Client: A lone tryptophan lies among histidines and arginines at this site on a peptidoglycan endopeptidase from Alphaproteobacteria.

The target: MRCGLAAAGAARALVGARFRLHGRDPATGLDCVGVAACALGRKVPGDYALRTGDADRAASRIAAAGLARVAAGRPGDVVLMRVGPAQLHLGVLIEGGMVHADAGLRRVVERPGPPGWPVIGCFRPQAEE

The starting minibinder: MLTLEELVNEVLKEVKEKATNYDESYIIITEGIKYLIKQGFDIDEIFDAFMDVYSDMNFKFEYLNPFAIMDIFMEFIEKYLGGEEYQ

Here is the predicted structure of the unmutated complex.
Amino acid sequence: MRCGLAAAGAARALVGARFRLHGRDPATGLDCVGVAACALGRKVPGDYALRTGDADRAASRIAAAGLARVAAGRPGDVVLMRVGPAQLHLGVLIEGGMVHADAGLRRVVERPGPPGWPVIGCFRPQAEE
Amino acid sequence: MLTLEELVNEVLKEVKEKATNYDESYIIITEGIKYLIKQGFDIDEIFDAFMDVYSDMNFKFEYLNPFAIMDIFMEFIEKYLGGEEYQ
């Protein structure tokens, strides 16, 4: 399990992996949950709450999984975004940007600067420490 | 004989012309996916074709975006392809 700069570095290492629906393995492809899970080295919830577009439920589910909600994001945090009326999305914050699985580009990409979609919240992995 | 991309274009044109909400868009696309599976295309190549044709149409769908299309496909896999068997 990784957090902070280690998680951000792991996320950046995923750039270039293929996108795959329900993908959890960078060798065969990743979706947005898969990018977060690989970067953190743990499971990340999102299968049902993300697809309903219910932001409060998604945030509660992520927090209940031990990714503490934080007031301001930093490298290694998972960011939850609203990307359509009923659509939510995850990314991993890095220095100067975000890594996420881009379904339109069919690749894991680095997006420089702010995430580009309204941020619902940022969630920090809880290390054993 | 129509190509995969031409068939997908017909599905998205039907969404453009007939769908009045997300649920109708979902139904049209789901039925399109079922038809394309029966024609012998696999779910991954169908998804790629949808994303390519959606982009090429350069039309702002009121109820679809790339994330909505992704969501429809993810639900299709879970509901009709058993999730684990897809992988």

Consultant: None of these binders has been made or tested, so all structures and outcomes are computed. Each variant is compared with the working design, the best so far, initially your starting sequence.

Client: Characterise the effect of F47Y/F67L on binding.

Consultant: Predicted binding suffers greatly. The binder's F47, in helix 3, rests on target F19 and L21, while F67, in helix 4, meets target V83, Q87, H89 and W117. Adding a hydroxyl to one ring and removing the other may disturb both patches, but no reliable pose emerges.

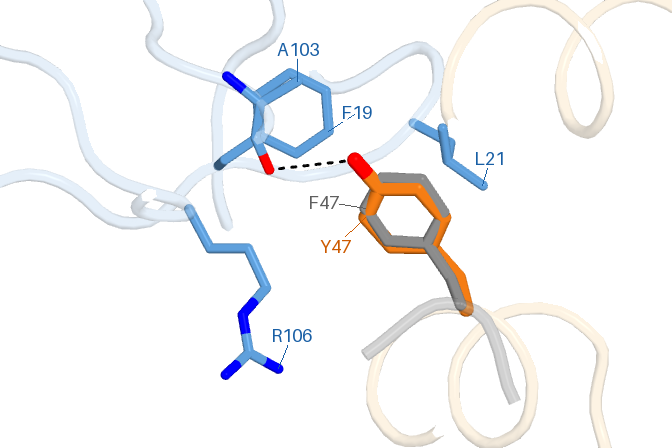
F47Y near target F19, L21, A103 and R106, with the old side chain gray, the new orange and target residues blue. Throughout, dashed lines are the polar contacts of just the one model drawn; the text goes by what most predictions agree on, which may be fewer bonds.

Client: Might D71W/M74R make a weaker binder?

Consultant: Yes, it is predicted to be weaker. In helix 4, D71 touches target R51, and M74 lies against target L21, H22, D31 and R51. The new pose is uncertain; bulk and positive charge beside that arginine could be unwelcome.

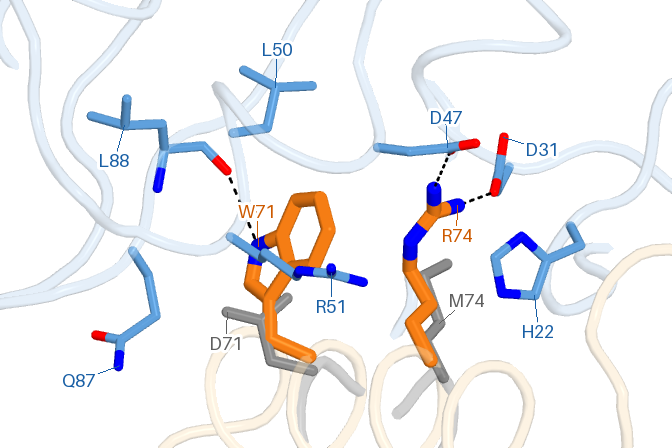
D71W/M74R with target H22, D31, R51 and Q87.

Client: Is Y22D/N65I worse than the working design?

Consultant: Yes, far worse in the prediction, with no dependable pose. The binder's Y22, in helix 2, only grazes target Q87, but loop residue N65 hydrogen-bonds to the backbone of target V83. An isoleucine side chain cannot do that, which may contribute.

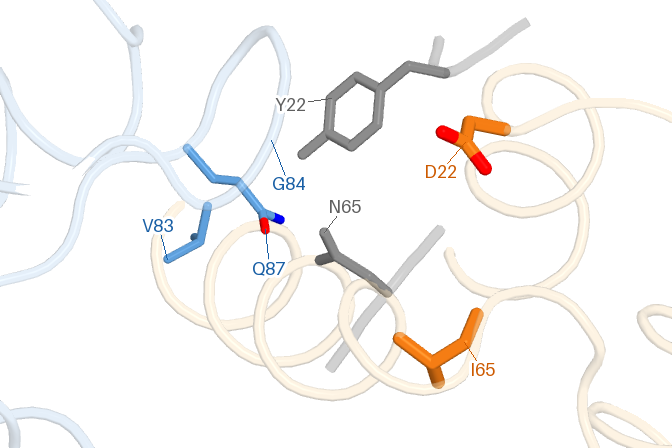
Y22D/N65I with target V83, G84 and Q87.

Client: Is the binder improved by D44N/F67D?

Consultant: It appears not; predicted binding is about the same. In helix 3, N44 trades a salt bridge with target R20 for packing there and a hydrogen bond to target L21's backbone. D67 gives up the ring's packing but makes a backbone hydrogen bond with target Q87. Polar contacts may compensate, so the ring seems dispensable here.

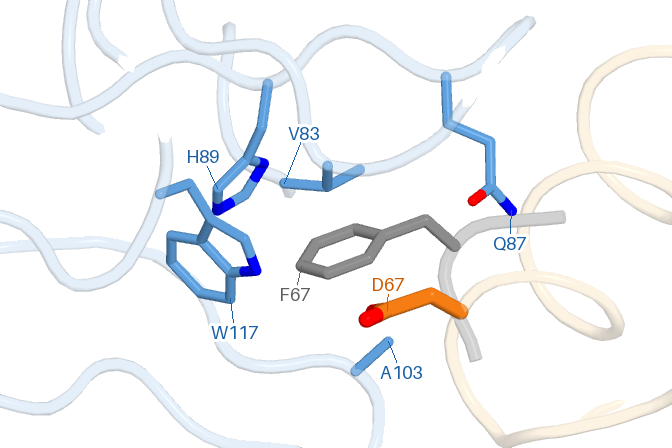
F67D with target V83, Q87, H89 and W117.

Client: Is binding lower or higher after F47W/F67M?

Consultant: Much lower, as modelled. Tryptophan may be too large for F47's place on target F19 and L21, and methionine lacks F67's flat face for target H89 and W117. Without a trustworthy pose, neither can be singled out.

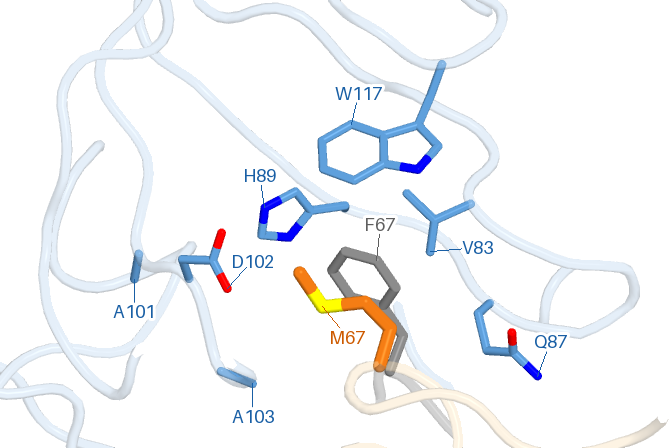
F67M with target V83, Q87, H89 and W117.

Client: Does A68L/I77A weaken or strengthen binding?

Consultant: It is expected to weaken it sharply. In helix 4, A68 sits against target Q87, and I77 covers target L21 and H22. The pair might crowd one spot and hollow out the other, though the new arrangement is unresolved.

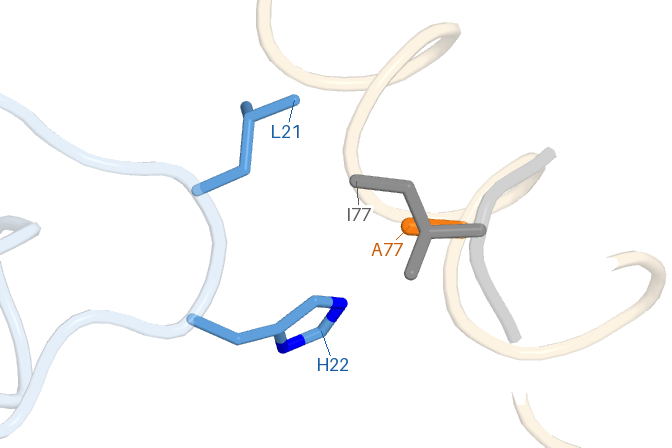
I77A with target L21 and H22.

Client: What is the effect of D71Q/Q87M?

Consultant: Predicted binding is essentially unaltered. Q71 leaves target R51 and hydrogen-bonds to target Q87 and the backbones of L50 and A86. The binder's own Q87, in a loop, loses its hydrogen bond to target H22's backbone on becoming methionine. Gain and loss may cancel.

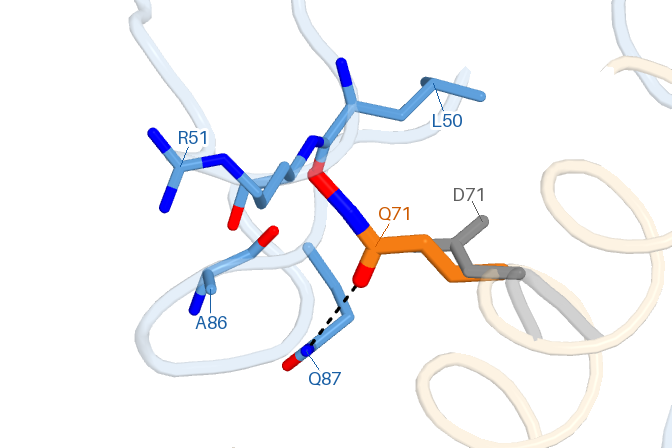
D71Q with target L50, R51, A86 and Q87.

Client: I wonder whether A68V/M74F gives a weaker binder.

Consultant: Yes, weaker by prediction. V68 scarcely reaches target Q87. F74 keeps methionine's packing partners but loses the backbone hydrogen bond with target H22, and the binder's N65 loses its bond too. The larger side chains may hold helix 4 slightly away.

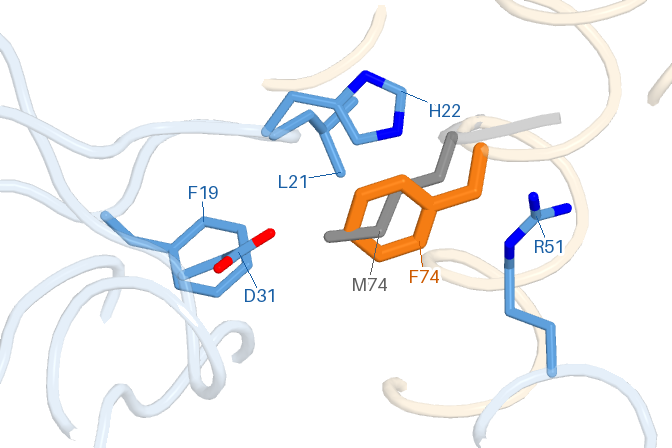
M74F with target L21, H22, D31 and R51.

Client: Is the binder worse after F47V/E78M?

Consultant: Yes, it is computed to bind worse. V47 loses contact with target F19 and L21, presumably being too short. In helix 4, M78 still touches target R51 but gives up glutamate's salt bridge to it and the contact with target H22.

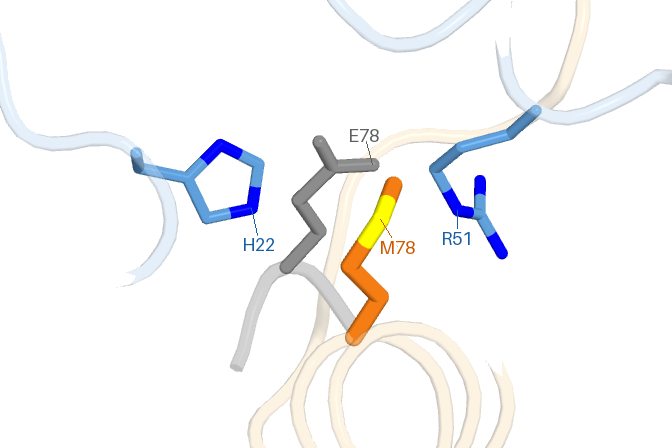
E78M with target H22 and R51.

Client: Does D44N/F47S improve it?

Consultant: It appears not; predicted binding worsens. N44 loses the salt bridge and just brushes target R20, while S47 hardly reaches target L21. D44N was tolerated alongside F67D, so suspicion falls on losing the F47 ring from that hydrophobic patch.

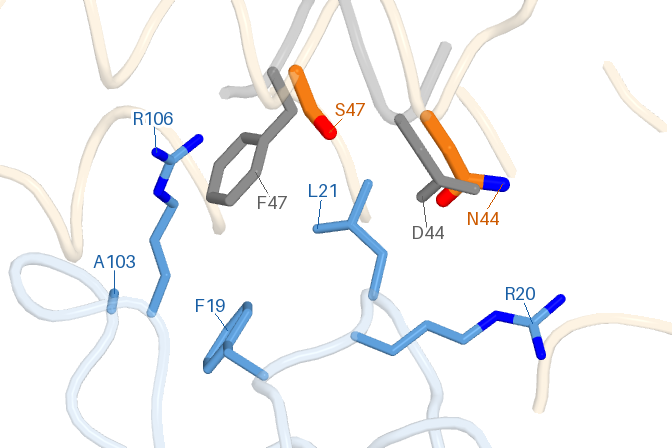
D44N/F47S with target F19, R20 and L21.

Client: Lower or higher binding with F67S/Y86H?

Consultant: Far lower in the model, with no convincing pose. Serine cannot span F67's contacts from target V83 to W117, and the binder's loop residue Y86 only skims target R20 and L21. Since aspartate at 67 was tolerated, the old contacts do not fully explain this.

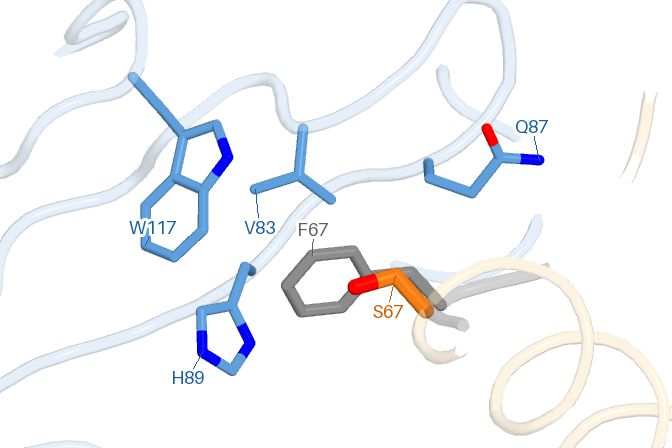
F67S with target V83, Q87, H89 and W117.

Client: Does M51K/F73Y weaken or strengthen it?

Consultant: It greatly weakens predicted binding. M51, in helix 3, leans on target A103, and F73, in helix 4, on target L21. Both nonpolar contacts receive polar groups, and lysine might repel target R106, but the pose is too uncertain to tell.

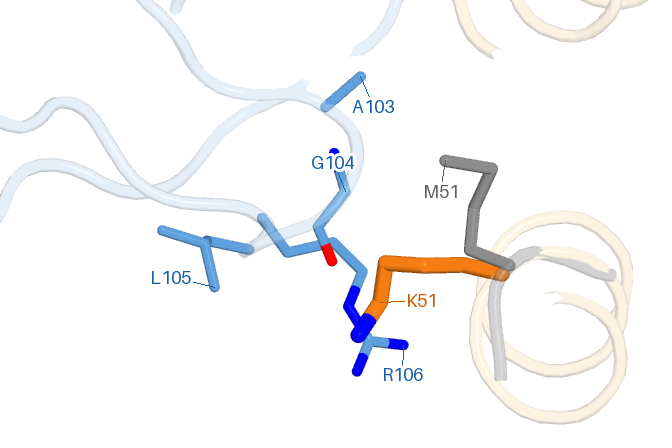
M51K, laid onto the earlier design's pose, with target A103, G104 and R106.

Client: How would you characterise F67Y/E75D?

Consultant: Predicted binding improves, and this becomes the working design. Y67 keeps the ring's contacts, adds packing on target A103 and hydrogen-bonds to its backbone. In helix 4, D75 forms a salt bridge with target R51, where E75 had no lasting contact. Either mutation could be responsible.

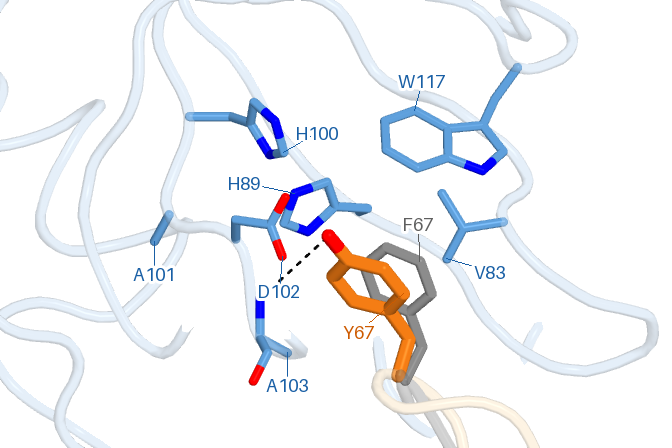
F67Y with target V83, H89, A103 and W117.

Client: Would M51I/M70E make that a weaker binder?

Consultant: Not weaker; stronger, according to the prediction, so both mutations are carried forward. I51 keeps methionine's current contact with target R106 and adds G104. E70, in helix 4, stays on target F19 but brings negative charge near target D31. The Y67 hydrogen bond and D75 salt bridge also disappear, so the contacts explain the gain poorly.

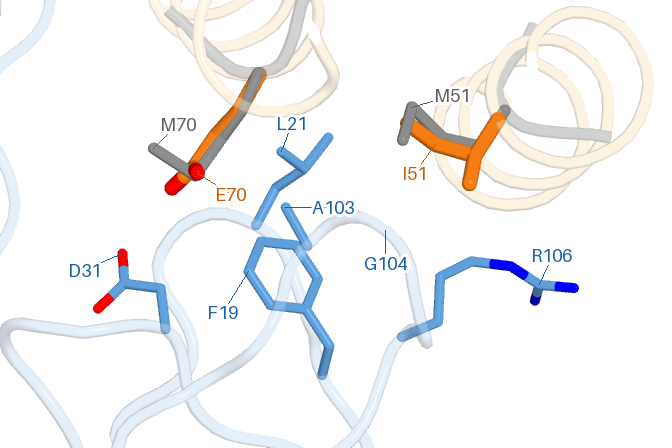
M51I/M70E with target F19, D31, G104 and R106.

Client: Is T3K/Q87N worse than this working design?

Consultant: Yes, it is predicted to bind worse. Neither of these binder loop positions holds a stable target contact before or after, so the contacts offer no explanation.

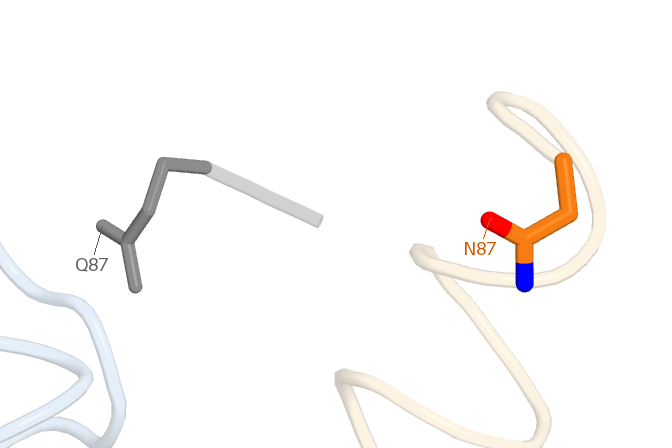
Q87N, with the old binder laid onto the new pose and no target residue near enough to draw.

Client: Is it improved by M74A/G83V?

Consultant: It appears so, by a large predicted margin, and the working design takes both. A74 sheds contacts with target L21 and D31 but keeps H22 and regains the backbone hydrogen bond to it. The binder's new V83 also reaches H22, from a loop where glycine had no steady contact. Binder Y22 and Y26 now engage target Y48. A small residue at 74 may allow closer seating, which would fit the losses with arginine and phenylalanine, though none was tried alone.

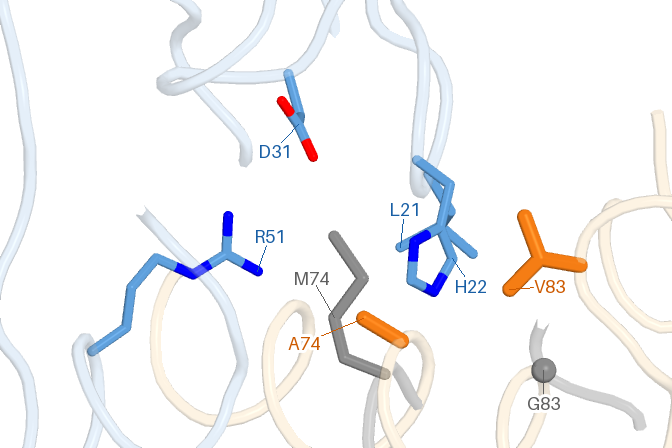
M74A/G83V with target L21, H22, D31 and R51.

Client: Is binding lower or higher after I77M/E78T?

Consultant: Predicted binding is far lower. M77 still meets target L21 and H22, but T78 nearly loses glutamate's contact with H22. Farther off, binder Y22, Y26 and Y63 lose packing on target A86, Y48 and P85, respectively, suggesting the binder shifts.

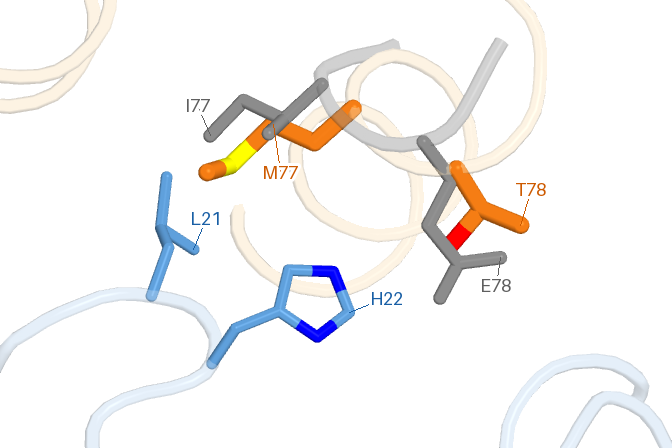
I77M/E78T with target L21 and H22.

Client: Which design is best overall?

Consultant: The one carrying M51I/F67Y/M70E/M74A/E75D/G83V, with a confidently modelled interface and far better predicted binding than the start.

Its sequence: MLTLEELVNEVLKEVKEKATNYDESYIIITEGIKYLIKQGFDIDEIFDAFIDVYSDMNFKFEYLNPYAIEDIFADFIEKYLGVEEYQ

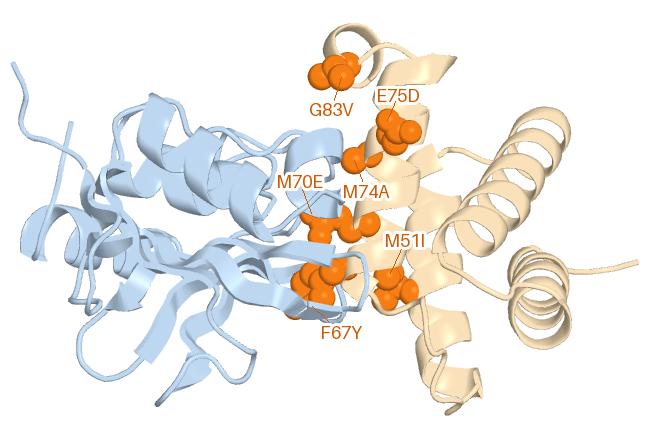
The final complex, with the target pale blue, the binder pale orange and side chains that differ from the start as orange spheres.

Client: What does this target want from a binder?

Consultant: The predictions favor nonpolar cover for target F19, L21 and H22, supplied by binder F47, F73 and I77, with a small alanine at 74 and valine at 83 beside H22. They favor tyrosine at 67 against target H89 and W117, isoleucine at 51 against target G104 and R106, and binder Y22 and Y26 on target Y48. Acidic side chains pair with the target's arginines: D44 with R20, D48 and D52 with R106, and E70 and D71 with R51.

They argue against replacing binder F47 or I77, enlarging A68, putting bulk at 74, or giving up N65 or E78. Every mutation came with a partner, so these preferences for individual positions remain inferences.